Biochemist: The target is acyl carrier protein: MLRSFAGRVGLLARLRPAAEAAGRDTGACAAVSGWRLFSTSFVDKKEAADRIIEVVKNFDKVDPAKVEASSHFARDLGLDSLDTTEVVMAIEEEFGIEIPDAEADKIQTVSDAIEFISTTPGAK

The starting antibody Fv, with heavy (HC) and light (LC) chains each numbered sequentially, is: VH: QITLKESGPTLVKPTQTLTLTCTVSGFSLTDYRVHWIRQPPGKALEWLGVILGGGLTYYNAAFMSRLTITKDNSKNQVVLTMNNMDPVDTATYYCARPEDGSPSFAYWGQGTLVTVSS VL: DIQMTQSPSSLSASVGDRVTITCKASQDIEDRLAWYQQKPGKAPKLLIYDASSRHTGVPDRFSGSGYGTDFTFTISSLQPEDIATYFCQQQRSTPKTFGQGTKLEIK

Predicted starting complex, target first:
């Protein structure tokens, strides 16, 4: 339950600062109609899949060759619950959101993360 | 209504351990994270760490050797413990919660000033 | 860690003036920047998120812009109640880091 070692906080941050997504624009419509004020941008499911797979491949305990949309974090990628939580937090930083902890507990596969991100308003 | 309130000693001697309690209302600690942030007088805010709904903690590397965050979900309390206090640790200590789905801190406690001196 | 540098550190302006504060990140943070207002003796209040989006209830005179490393916060017409310290925060990477603040005073 409690993380076994607090030093991992800086590790997650260091793993992500250089691995940024290509610039994502809020769309041409926002400048004309005040579209930006609605904060209703969604990440396309294919884009979410590509970016999430890249985040997971860059996690240091993961064999990149095993990562695909259907991959289960524990069963297929060998991650324990602490590692899975760290991967989910790396996904949060990638998309600029915070996944509610109750919802984060339900994310067990790469596809679970893709579905959550692509249906979350305000994900970048 | 979402509220957070810090409580604890206002004066601590060098080398002593600081313990602060953040009491929350209007949300469940099993569902939301609580962060600790401090502000030395006249200086920038410093993020200290966070405790997640499931109880995992993350700490700023600069403080992690001295810092422990715990909670009691049933009492709506989050506790900051910081060992080996020094005069440079004099600051106002805040607990804060992000907006739903966002990393931005929309909810803050009033803060408590902790002075570390002989 | 990503360092946030604000300028100026303080400024004085008259009611009705346009006020501009800048924040520079030590590395690319995209639009992952927030602006806060802190009045003396009070907790910070969130004004701007995602570099340019106003938080709920924030008056239109407050605005933000920027992407990457260079960010600007603007008060279009200064009001007496805007006396405060303003600071930015990057939200791209943990630990989240804050600018040192800009103290704004009325002449």
């Amino acid at each position: 339950m409690l993380r076994s070692f607090a030093g991992r906080v800086g590790l997650l941050a260091r793993l992500r600062p250089a691995a940024e997504a290509a610039g994502r624009d809020t769309g041409a419509c926002a400048a004309v109609s005040g579209w930006r004020l609605f904060s209703t941008s969604f990440v396309d499911k294919k884009e979410a899949a590509d970016r999430i797979i890249e985040v997971v491949k860059n996690f240091d305990k993961v064999d990149p060759a095993k990562v695909e949309a259907s991959s289960h974090f524990a069963r297929d990628l060998g991650l324990d619950s602490l590692d899975t939580t760290e991967v989910v937090m790396a996904i949060e930083e990638e998309f600029g959101i915070e996944i509610p902890d109750a919802e984060a507990d339900k994310i067990q596969t790469v596809s679970d993360a893709i579905e959550f991100i692509s249906t979350t308003p305000g994900a970048k | 209504q979402i509220t957070l309130k810090e409580s604890g000693p206002t004066l601590v001697k060098p080398t002593q351990t600081l313990t602060l309690t953040c009491t929350v209302s209007g949300f469940s600690l099993t569902d939301y994270r609580v962060h600790w942030i401090r502000q030395p007088p006249g200086k920038a805010l410093e993020w200290l760490g966070v405790i997640l709904g499931g109880g995992l903690t993350y700490y700023n590397a600069a403080f992690m050797s001295r810092l422990t965050i715990t909670k009691d979900n049933s009492k709506n309390q989050v506790v900051l413990t910081m060992n080996n206090m020094d005069p440079v640790d004099t600051a106002t200590y805040y607990c804060a919660r992000p907006e739903d789905g966002s990393p931005s801190f929309a909810y803050w406690g009033q803060g408590t000033l902790v002075t570390v001196s002989s | 860690d990503i360092q946030m540098t604000q300028s100026p550190s303080s400024l004085s302006a008259s009611v009705g003036d346009r006020v501009t504060i800048t924040c520079k990140a030590s590395q690319d943070i995209e639009d992952r920047l927030a602006w806060y207002q802190q009045k003396p003796g009070k907790a910070p209040k969130l004004l701007i998120y995602d570099a340019s989006s106003r938080h709920t209830g924030v008056p239109d005179r407050f605005s933000g812009s920027g992407y990457g490393t260079d960010f600007t916060f603007t008060i279009s017409s200064l009001q007496p109640e805007d006396i405060a310290t303003y600071f930015c925060q990057q939200q791209r990477s943990t630990p989240k880091t804050f600018g040192q603040g800009t103290k704004l005073e009325i002449k």

All structures and binding outcomes here come from a model rather than from measurement.

What does the replacement LC R32K do?

Structural biologist: LC Arg32, in CDR-L1, hydrogen-bonds to the target backbone at Glu93 and Glu94 and rests against Lys124, despite nearby positive charges. The variant comes out far behind in the prediction, with no reliable pose. Lysine probably cannot reproduce arginine's branched hydrogen bonding.

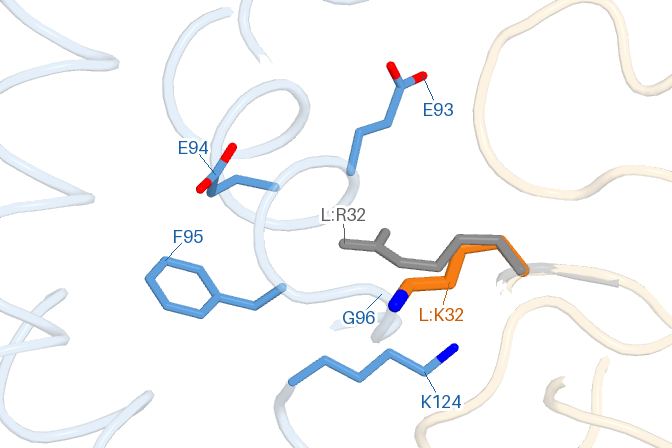
LC R32K near target Glu93, Glu94 and Lys124, with the old side chain gray, the new orange and target residues blue. Only one of the repeated predictions is pictured each time, with dashes for its possible hydrogen bonds; the discussion ignores those that don't recur across predictions.

Biochemist: And HC P103A, in CDR-H3?

Structural biologist: The proline lies against target Ile97. With alanine, binding is far less likely, by the model, and placement is uncertain. Lost nonpolar surface may be responsible.

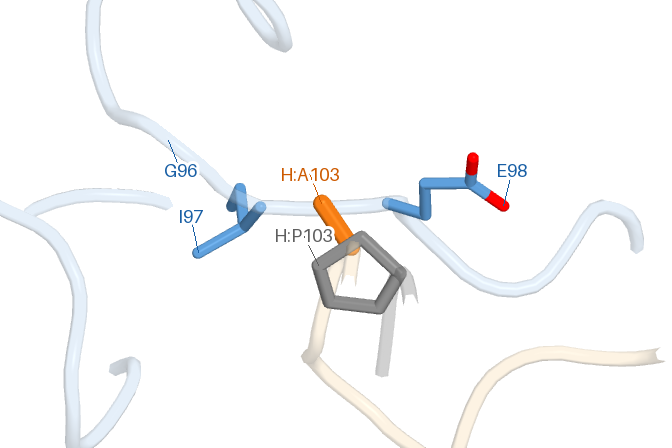
HC P103A beside target Gly96, Ile97 and Glu98.

Biochemist: What about HC Y58R, in CDR-H2?

Structural biologist: The tyrosine touches target Arg3 and Met89. The prediction comes out about level, so the start remains our reference. Arginine keeps the Met89 contact in a shifted pose, which may suffice.

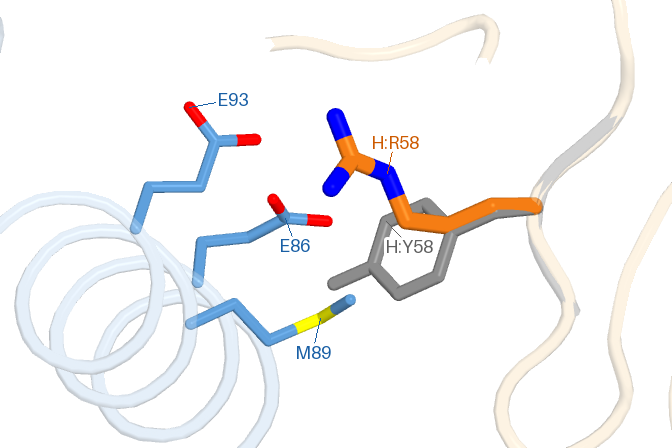
HC Y58R near target Glu86, Met89 and Glu93.

Biochemist: And LC R92T, in CDR-L3?

Structural biologist: This arginine sits near the like-charged target Arg16. Threonine falls behind in the prediction, without a dependable pose. Removing repulsion ought to help, so that contact doesn't explain it.

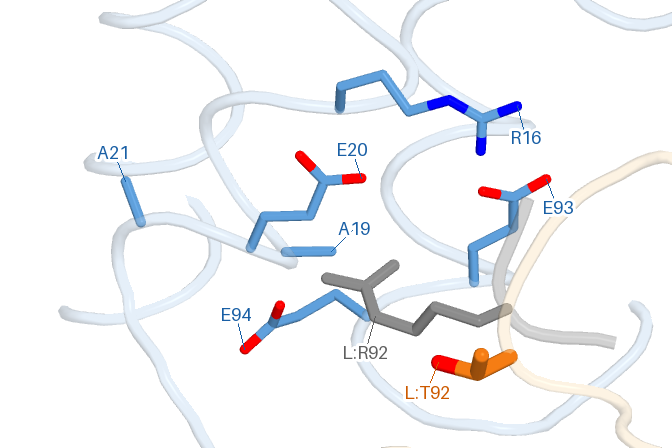
LC R92T near target Arg16, Glu93 and Glu94.

Biochemist: How does HC P103L fare?

Structural biologist: It replaces the proline on target Ile97, comes out ahead in the prediction and becomes the reference. Leucine spans target Gly96, Ile97 and Glu98, suggesting that a larger nonpolar group fits better. As the pose adjusts, HC Arg33 gains a hydrogen bond to the target's Ile99 backbone, and the LC Thr94 backbone gains one to target Glu93. HC Leu56 and HC Pro98 lose their packing against target Leu82 and Glu98, respectively.

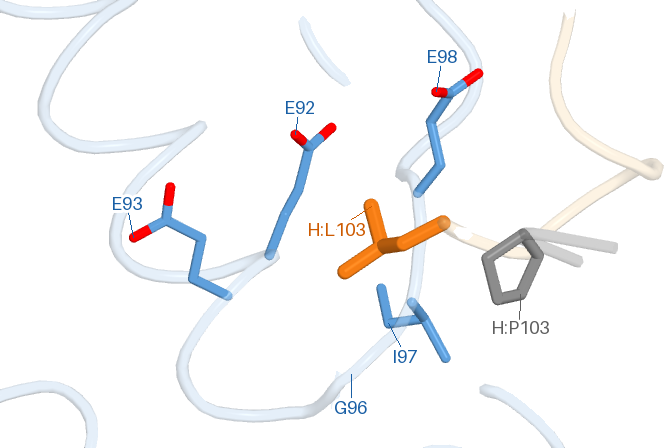
HC P103L beside target Gly96, Ile97 and Glu98.

Biochemist: And HC L103K?

Structural biologist: Exchanging the leucine that covers target Gly96 to Glu98 makes binding far less likely, by the model. Lysine touches target Glu92 and Ile97 without forming a salt bridge, and HC Arg33 loses its Ile99 bond. Partly burying a charge is probably costly.

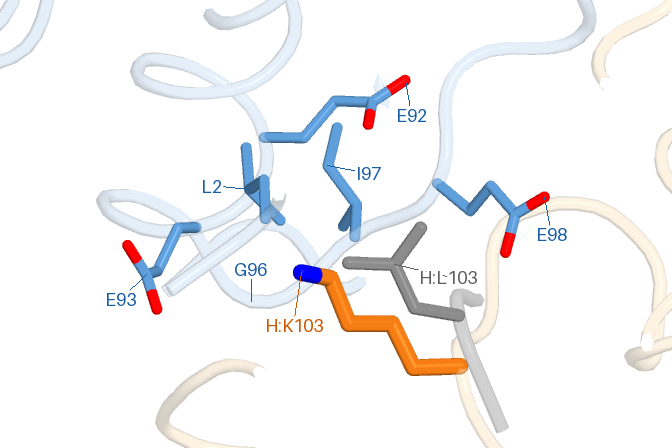
HC L103K near target Glu92 and Ile97.

Biochemist: What happens with HC R33L, in CDR-H1?

Structural biologist: The arginine forms salt bridges with target Glu92, Glu98 and Asp101, besides bonding to Ile99. Leucine lands far behind in the prediction, and no trustworthy pose emerges. Presumably this acidic cluster needs a positive partner.

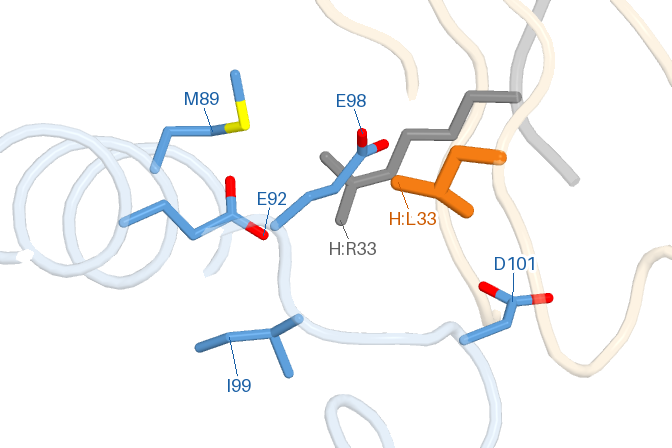
HC R33L facing target Glu92, Glu98 and Asp101.

Biochemist: And LC T94Y, in CDR-L3?

Structural biologist: The threonine hydrogen-bonds to target Glu93 through both side chain and backbone. The variant is less likely to bind, by the model. Tyrosine contacts target Phe5, Met89 and Glu93 but keeps only the backbone bond, its hydroxyl perhaps reaching too far. The pose moves, costing HC Arg33 its Glu98 bridge and Ile99 bond.

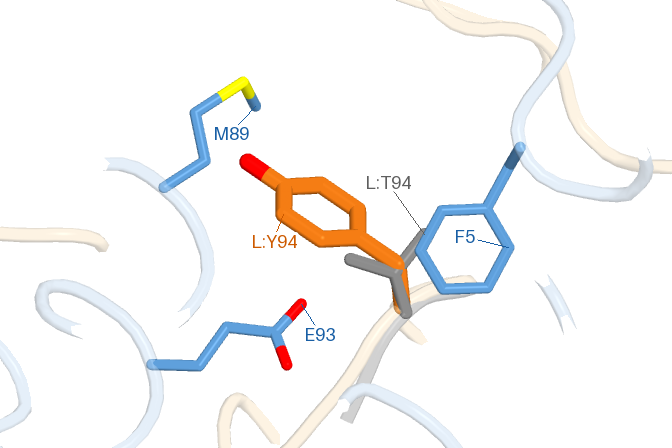
LC T94Y near target Phe5, Met89 and Glu93.

Biochemist: What about LC T94E?

Structural biologist: Replacing that same partner of target Glu93 with glutamate comes out behind in the prediction. It lies against target Phe5 and Val9 instead, possibly repelled by Glu93. HC Arg33 suffers the same losses, and LC Arg92 loses a salt bridge that the reference makes with target Glu94.

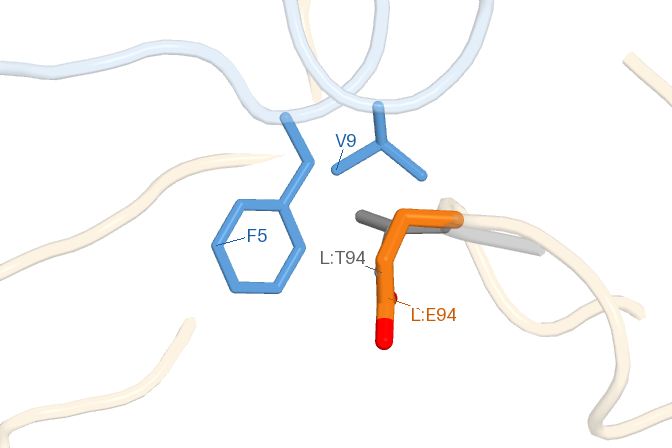
LC T94E near target Phe5 and Val9.

Biochemist: How about HC R33K?

Structural biologist: Arginine bridges the target's acidic cluster, lies along Glu98 and bonds to Ile99. Lysine makes binding less likely, by the model. The salt bridges survive in an altered pose, but that packing and backbone bond disappear. Charge seems to supply only part of arginine's contribution.

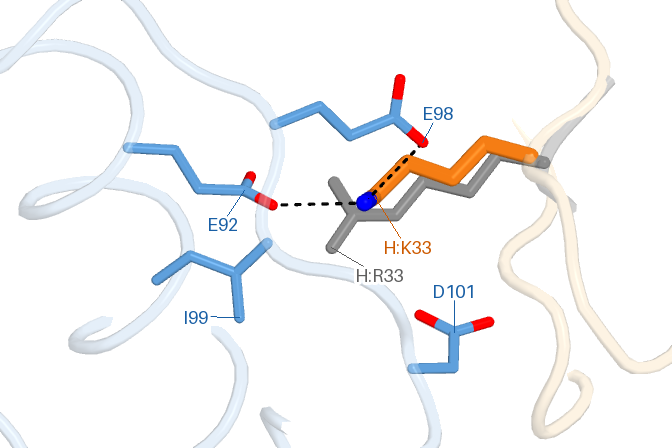
HC R33K facing target Glu92, Glu98, Ile99 and Asp101.

Biochemist: And HC G101P, in CDR-H3?

Structural biologist: The glycine's backbone hydrogen-bonds to that of target Glu98. In the prediction, this variant falls far behind. Proline only grazes target Gly96 to Glu98, and the shifted pose brings HC Asp100 near the like-charged Glu98. Proline lacks an amide hydrogen and restricts the backbone, either of which could break the pairing.

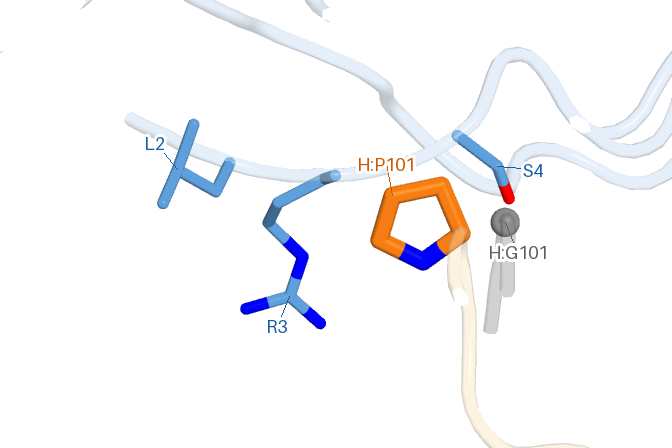
HC G101P with target Leu2, Arg3 and Ser4.

Biochemist: What does HC T57E do?

Structural biologist: This CDR-H2 threonine has no consistent target contact. The variant is about as likely to bind, by the model, and isn't kept. Glutamate reaches target Leu2 as the pose changes, apparently adding little.

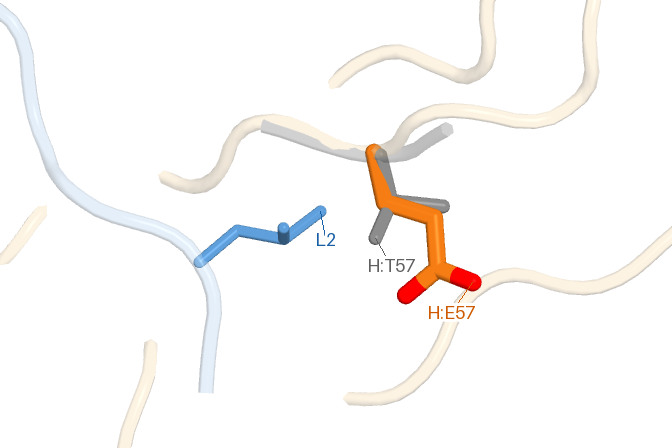
HC T57E beside target Leu2.

Biochemist: And LC T94L?

Structural biologist: Again this removes the threonine bonded to target Glu93, and the variant comes out behind in the prediction. Leucine settles against target Phe5 without either bond, while HC Arg33 loses its Glu98 bridge. Nonpolar contact seems a poor substitute here.

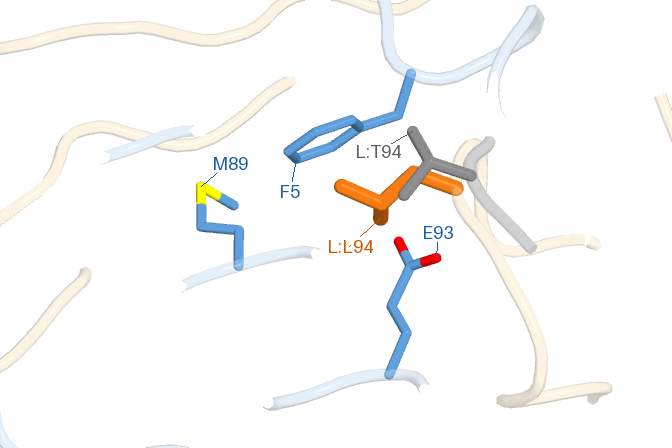
LC T94L near target Phe5, Met89 and Glu93.

Biochemist: What about HC L56P, in CDR-H2?

Structural biologist: In the reference, the leucine rests on target Thr85. Proline is more likely to bind, by the model, and is carried forward. It also touches Thr85, in a shifted pose, so contacts don't explain the gain. It might stiffen the loop in a useful shape.

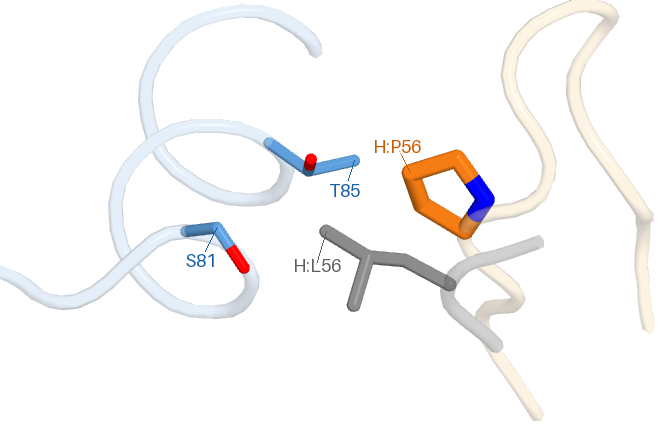
HC L56P near target Ser81 and Thr85.

Biochemist: And HC P98H, in CDR-H3?

Structural biologist: The proline only brushes target Glu98. Histidine comes out ahead in the prediction and joins the reference. It both lies against Glu98 and hydrogen-bonds to it, probably benefiting from a donor that proline lacks.

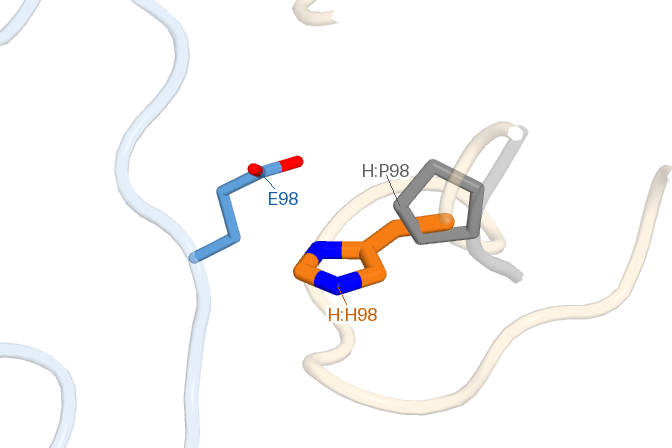
HC P98H beside target Glu98.

Biochemist: How does LC T94I fare?

Structural biologist: The threonine still holds target Glu93 by side chain and backbone. With isoleucine, binding is less likely, by the model. Similarly branched, it touches Glu93 and preserves the backbone bond, which points to threonine's hydroxyl as the missing piece.

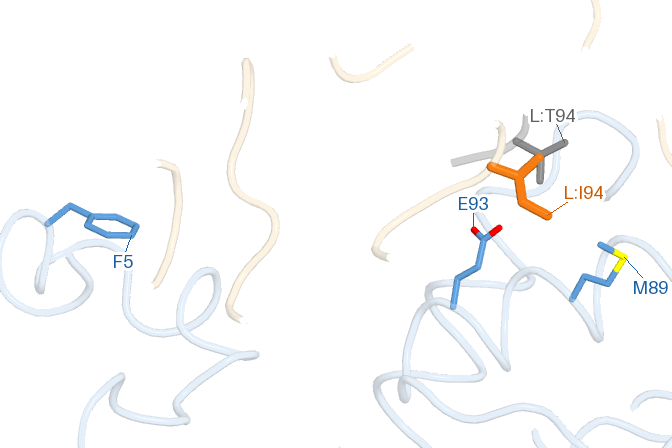
LC T94I near target Phe5, Met89 and Glu93.

Biochemist: Which design is best overall?

Structural biologist: The one combining HC P103L, HC L56P and HC P98H, which comes out far ahead of the start in the prediction, with a confidently modelled interface: VH: QITLKESGPTLVKPTQTLTLTCTVSGFSLTDYRVHWIRQPPGKALEWLGVILGGGPTYYNAAFMSRLTITKDNSKNQVVLTMNNMDPVDTATYYCARHEDGSLSFAYWGQGTLVTVSS VL: DIQMTQSPSSLSASVGDRVTITCKASQDIEDRLAWYQQKPGKAPKLLIYDASSRHTGVPDRFSGSGYGTDFTFTISSLQPEDIATYFCQQQRSTPKTFGQGTKLEIK

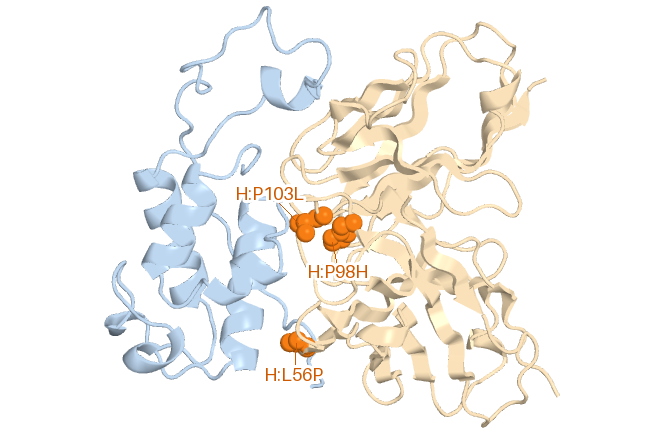
The final complex, with the target pale blue, the binder pale orange and side chains that differ from the start as orange spheres.

Biochemist: So what does this target want from a binder?

Structural biologist: The predictions favor a close match to its acidic stretch from Glu92 to Asp101. That means arginine at HC 33 for the clustered carboxylates, histidine at HC 98 for target Glu98, glycine at HC 101 for backbone pairing, and a sizeable nonpolar leucine at HC 103 over target Ile97. Proline is favored at HC 56, beside the helix carrying target Thr85.

On the light chain, they favor threonine's short polar side chain at LC 94 for target Glu93, and arginines at LC 32 and LC 92, which both engage target Glu93 and Glu94 in the final design.

They disfavor lysine as a stand-in for arginine at HC 33 or LC 32, a small or positive residue at HC 103, proline at HC 101, and trading the hydrogen bonding at LC 94 for bulk or negative charge.